# A minibinder against the transcriptional regulator MraZ

A phenylalanine on a loop of MraZ gave this site its character: in the starting complex, it sat among aromatic side chains and a leucine from an 81-residue minibinder. All structures and outcomes here were computed rather than measured, reflecting how a model judged each variant's interface.

The target, MraZ from Bacteria candidate phyla: MGNIRFRGFFKHVLDERKRLAIPSQFRSVLKHESEGKVILTPGYDREISVYALRTWEKIEETELLTLSMDRLQSRRYRRHFSFGIKEDHLDAQGRILIPNFLLEHSGIQKDVVIVGEIDYFTLWSPENYEKFSKEIEKFYLEDAESIENLRRRIDEGTGH

The starting binder: QYLSEYDSLFIAILLLRFGKRSGISPEDIKKIVENPGNIPKEDLKKLFKKYPRYFDFAKQFQDFARKYFGLDFSIDYDELN

Co-folded model of the target and the binder:
Amino acid sequence: MGNIRFRGFFKHVLDERKRLAIPSQFRSVLKHESEGKVILTPGYDREISVYALRTWEKIEETELLTLSMDRLQSRRYRRHFSFGIKEDHLDAQGRILIPNFLLEHSGIQKDVVIVGEIDYFTLWSPENYEKFSKEIEKFYLEDAESIENLRRRIDEGTGH
Amino acid sequence: QYLSEYDSLFIAILLLRFGKRSGISPEDIKKIVENPGNIPKEDLKKLFKKYPRYFDFAKQFQDFARKYFGLDFSIDYDELN
Repeated sequence: MGNIRFRGFFKHVLDERKRLAIPSQFRSVLKHESEGKVILTPGYDREISVYALRTWEKIEETELLTLSMDRLQSRRYRRHFSFGIKEDHLDAQGRILIPNFLLEHSGIQKDVVIVGEIDYFTLWSPENYEKFSKEIEKFYLEDAESIENLRRRIDEGTGH
Repeated sequence: QYLSEYDSLFIAILLLRFGKRSGISPEDIKKIVENPGNIPKEDLKKLFKKYPRYFDFAKQFQDFARKYFGLDFSIDYDELN
């Protein structure tokens, strides 16, 4: 169960080549856990999720064990259903390259909000992060049930 | 009746990756993913009605998969709404 800890909130910008400098605390975790290798994948709320490769491999293993697939279905999964995943690595300057399909998914153009989620971290356009934050605040102000739903969403975010 | 095996696997994988974050109950996820190649259209229709944000996400993600990965899923989301 290692001490994977992506904590914090950061703002940064993409360079002209669509690379993003990763905060030094997050780089240290990535280097320790997977030699700087990462997986980028689309998130549910239009964010990009970034995992250490080792963490993502555990997620993949869990999918293979949970889906009751026969051998043909498993081959189809391996060949055709690794969609939305981009393997990458930290470069010498501590940057990752964000592929075009994830830029389109996220709406990120230049400004990036980077959020630690303990076991992984997320990248947001400022606009989508603001929408997400307002939705959370709306639940918080409505009643105690909304607060409980927010706790469940945060817990779900850290588990997968 | 039933989704094709190919379309069923797409939905099952999508549920496993994103269902919990979408607020879908573990029981609703398990019902689908324990038979991932053979999803009844009626069960999926009920799921989408119960979780409309997930319905929108699945529809959008199918278009995304077609555009960037050339995957040709045939799910008719209008039929399932």

That phenylalanine was target F83. Binder helices 1 and 4 both reached it, and both met target Y44 on another loop. Helix 1 also ran past target E63 and Y77, and helix 4 past target F101 and H105.

## Around target Y120 and H105

The first variant combined K20->R and R21->K in helix 1. Binder K20 had no lasting contact with the target, while R21 rested against target Y120. Honestly, the double mutant looked like an improvement in the prediction, and it became the running best. R20 had no steady partner either, and K21 only grazed target Y44, Y51 and Y120. The contacts did not explain the gain, and neither mutation could be credited alone.

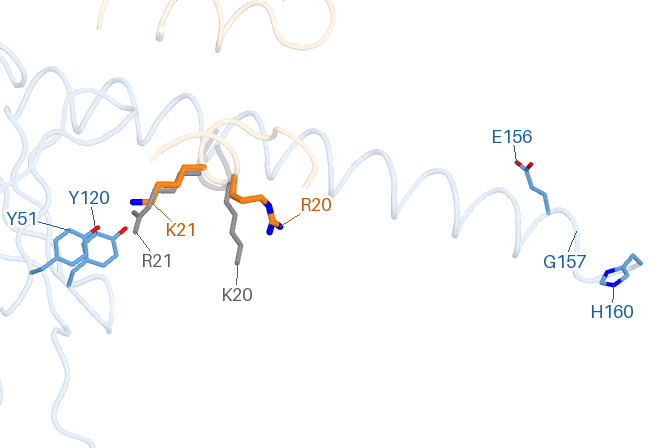
Binder R21->K and K20->R, with old side chains in gray, new ones in orange, and target residues including Y51 and Y120 in blue. Throughout, dashed lines are the polar contacts of just the one model drawn; some don't hold up in repeat predictions, and the text doesn't count them.

Q60->Y replaced a helix 4 glutamine that just brushed target R46. When evaluated, the mutation helped predicted binding, and it was carried forward. The tyrosine lay against target R46 and H105 and hydrogen-bonded to the histidine. Its ring probably covered a surface that glutamine had left open, while offering a polar tip suited to these neighbours.

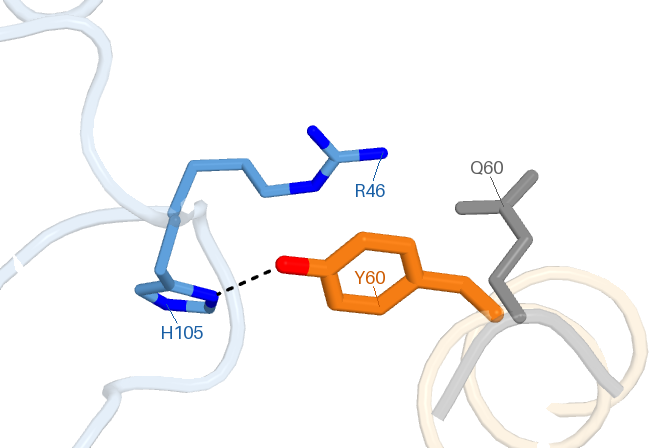
Binder Q60->Y with target R46 and H105.

## Helix 4 along the target's Y44 and F83 loops

Y54->R and F69->R came together. Binder Y54 had made a backbone hydrogen bond to target Y44, and F69 had nestled against target F83, G84 and F101. With both arginines swapped in, the design ended up a far weaker predicted binder and was set aside. R54 kept the backbone bond, whereas R69 hydrogen-bonded to target S82 and lost G84 and F101. A charge in that nonpolar patch was a likely cost, though position 54 may have contributed.

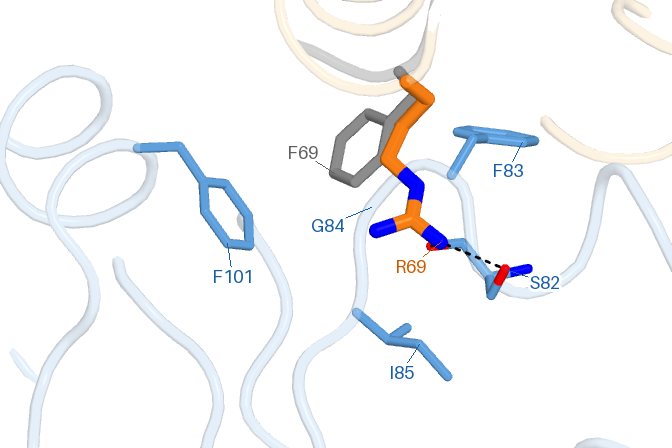
Binder F69->R with target S82, F83, G84 and F101.

F57->S removed a helix 4 ring that leaned on target Y44. From the model, one would expect this variant to bind about as tightly as the running best, which kept F57. The serine still touched Y44 and added a hydrogen bond to it, perhaps making up for the lost ring.

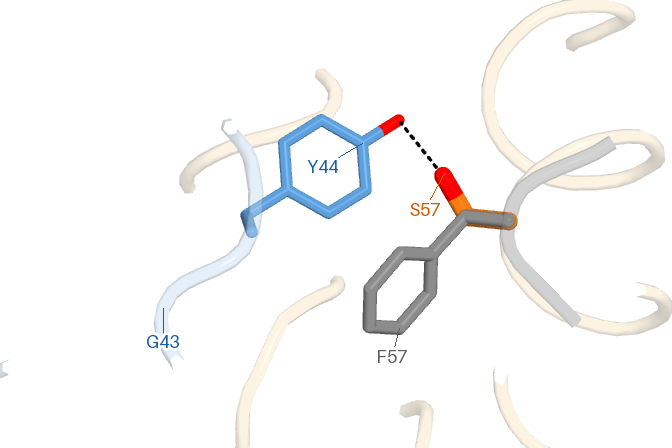
Binder F57->S with target G43 and Y44.

F57->R was paired with Y60->F, changing both the ring beside target Y44 and the tyrosine on target R46 and H105. This mutant looked like a step backward in the prediction and was dropped. R57 hydrogen-bonded to the backbone of target Y44, while F60 stayed against H105 but lost the hydrogen bond and the R46 contact. The missing hydroxyl may have mattered, but its effect could not be separated from the arginine's.

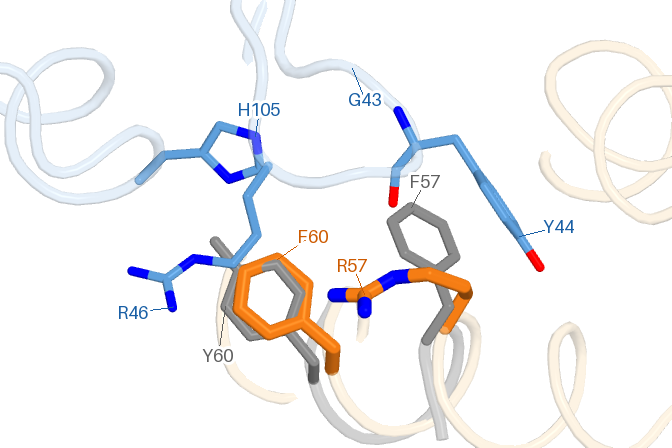
Binder F57->R and Y60->F with target Y44, R46 and H105.

F69->K changed only the binder ring that met target F83, G84 and F101. On evaluation it hurt computed binding, so F69 stayed. The lysine still reached F83 and G84 but not F101, and neighbouring binder Y68 slipped off target E104. As with arginine, a flexible, charged chain seemed a poor substitute for a ring spanning the target's phenylalanines.

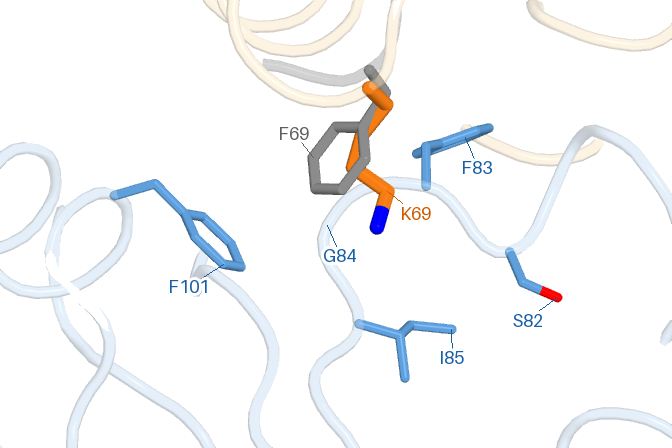
Binder F69->K with target F83, G84 and F101.

## The nonpolar surface from target F81 to P42

Y6->A in helix 1 and F73->L in the loop after helix 4 each replaced a ring touching target F81. With these swapped in, the design was predicted to bind much like the running best, and neither was kept. A6 only skimmed target H80, and L73 had no steady partner. Binder E5 and L9 picked up target Y77, so either the rings contributed little or those contacts compensated.

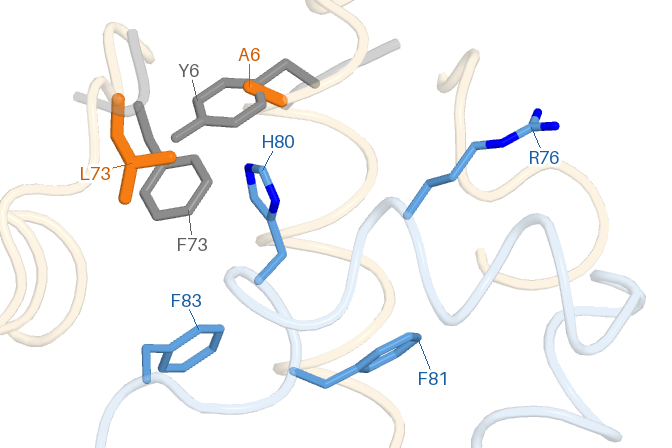
Binder Y6->A and F73->L with target R76, H80, F81 and F83.

F10->L and F64->I made two other rings aliphatic. Binder F10, in helix 1, had contacted target F83, and F64, in helix 4, had sat among target P42, F101 and H105. One would expect this variant to bind far more weakly than the running best, which stood. L10 still met F83, but I64 made no lasting contact. The shorter, branched isoleucine probably left a gap, although the pairing prevented a firm assignment.

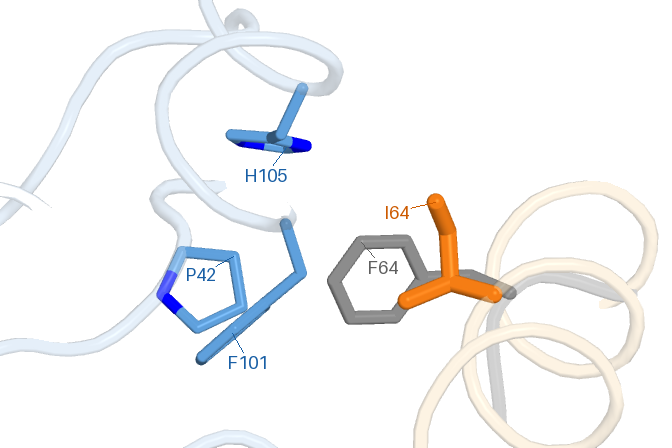
Binder F64->I with target P42, F101 and H105.

## From target E63 to Y44

R17->V removed the helix 1 arginine that lay along target E63 and formed a salt bridge with it. Frankly, the modelled mutant looked like a large step backward, and R17 was retained. Valine scarcely reached target W56. Binder R20 took up a salt bridge to E63 without rescuing the design, which suggested that the placement of the charge mattered.

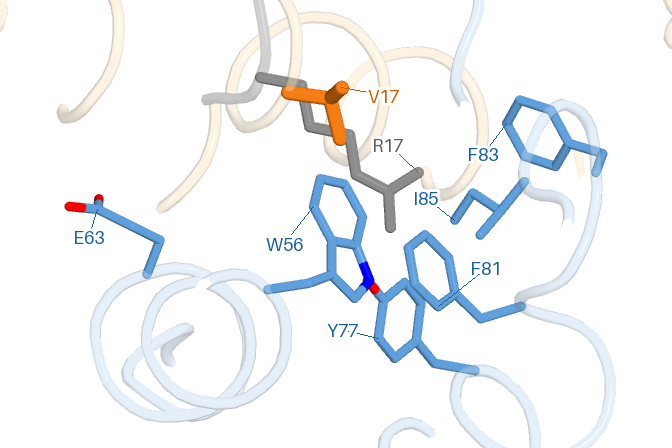
Binder R17->V with target W56, E63, F81 and F83.

S22->R put a long, charged chain where a helix 1 serine had touched target Y44. The mutation hurt predicted binding and was not kept. Arginine maintained the Y44 contact and even added a salt bridge to target D45, so the contacts alone did not explain the loss. Its bulk may have been awkward here.

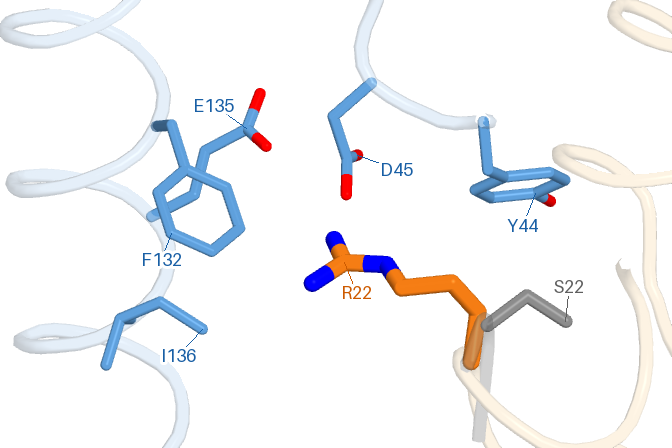
Binder S22->R with target Y44, D45 and E135.

K21->T came with F64->M. In the running best, binder K21 hydrogen-bonded to target Y51, and F64 contacted target P42, F101 and H105. Swapping in both gave a weaker predicted binder, which was discarded. T21 merely brushed target Y44, and M64 held only P42. This again suggested that position 64 needed a broad ring, though losing the lysine's hydrogen bond could also have counted.

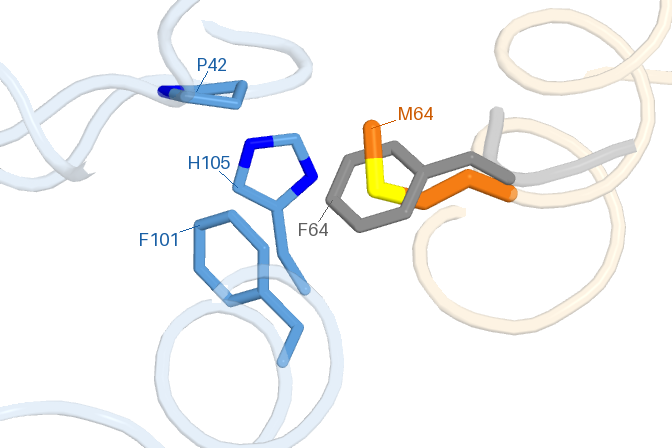
Binder F64->M with target P42, F101 and H105.

R17->L exchanged the arginine paired with target E63 for a nonpolar chain longer than valine. The variant was expected to bind much more weakly than the running best, so the arginine stayed. Leucine settled against target W56, but the binder shifted, and its L16 lost target E63 and T66. Taken with valine, this implied that nonpolar contact could not replace the arginine's reach and charge.

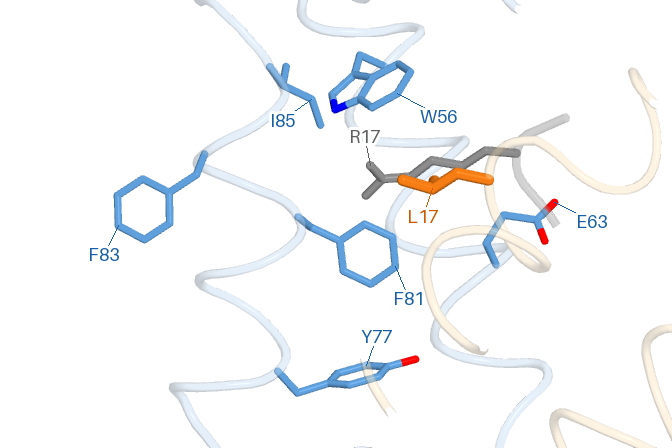
Binder R17->L with target W56, E63, F81 and F83.

S22->A took the hydroxyl off the binder serine beside target Y44. The mutant looked like an improvement in the model and became the running best. Alanine kept the Y44 contact, and binder K21 now rested on that tyrosine too. A methyl group plausibly suited the ring better than a hydroxyl, which is costly to take out of water.

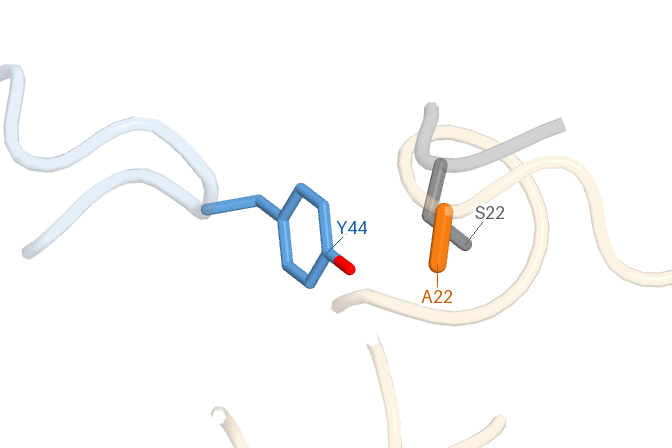
Binder S22->A with target Y44.

A22->I enlarged that alanine against target Y44 while keeping it nonpolar. When evaluated, it hurt computed binding badly, and A22 remained. Isoleucine still touched Y44, but binder K21 left the ring and hydrogen-bonded to target Y51. Together with the arginine result, this pointed to room for only a small side chain.

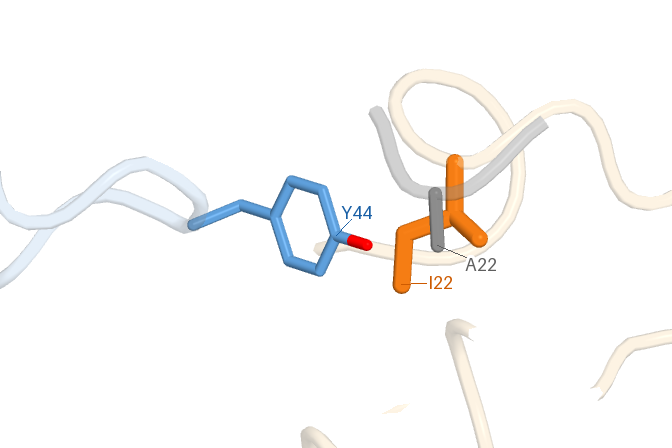
Binder A22->I with target Y44.

## Around target S68, H80 and F83

E34->Q in helix 2 accompanied L71->Q in the loop after helix 4. Binder E34 had made glancing contact with target S68, and L71 had lain against target F83. With both glutamines in, predicted binding ended up about level with the running best, which was left unchanged. Each glutamine kept its predecessor's contact, suggesting that these positions could tolerate a neutral polar chain.

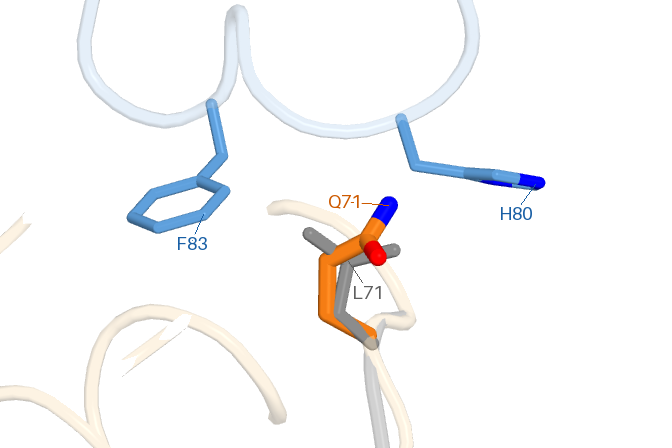
Binder L71->Q with target H80 and F83.

L9->I was combined with Y60->L. Binder L9, in helix 1, had been touching target R76, while Y60 engaged target R46 and H105. One would expect this variant to bind more weakly than the running best, and it was not adopted. I9 met target L72, Y77 and H80 instead, binder E5 lost its polar bonds to target Q73 and R76, and L60 had no steady partner. Either the rearrangement along helix 1 or the missing tyrosine could have been responsible.

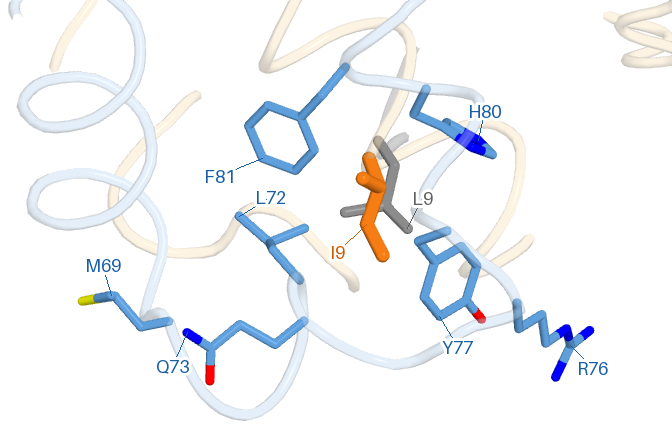
Binder L9->I with target L72, R76, Y77 and H80.

## The interface as a whole

The best design overall carried K20->R, R21->K, S22->A and Q60->Y. It was predicted to bind far better than the start, with a confidently modelled interface.

Its sequence: QYLSEYDSLFIAILLLRFGRKAGISPEDIKKIVENPGNIPKEDLKKLFKKYPRYFDFAKYFQDFARKYFGLDFSIDYDELN

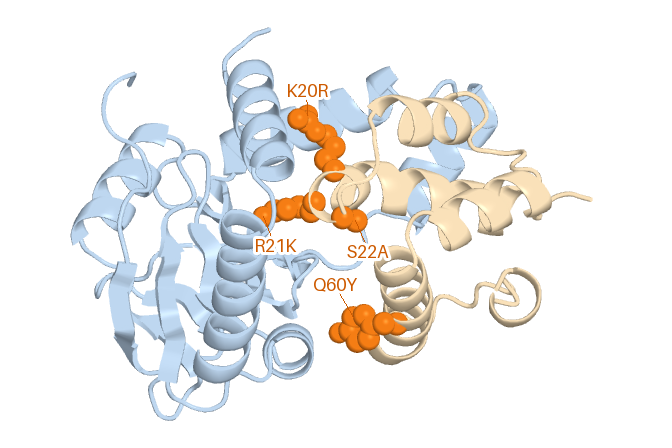
The whole final complex, with the target in pale blue, the binder in pale orange, and side chains that differ from the start as orange spheres.

On binder helix 1, the predictions favored arginine at 17 to pair with target E63 and a small, nonpolar alanine at 22 against target Y44. Arginine at 20 and lysine at 21 were favored as a pair, for no clear structural reason. On helix 4, they favored tyrosine at 60 across target R46 and H105, and phenylalanine at 69 between target F83 and F101. Phenylalanine at 64, among target P42, F101 and H105, also appeared preferred, though only double mutants supported this.

The model was more permissive elsewhere on the binder, accepting serine at 57 and the paired changes at 6 and 73 and at 34 and 71. It argued against an aliphatic residue at 17, bulk at 22, a positive charge at 69 and, less certainly, giving up the rings at 60 and 64.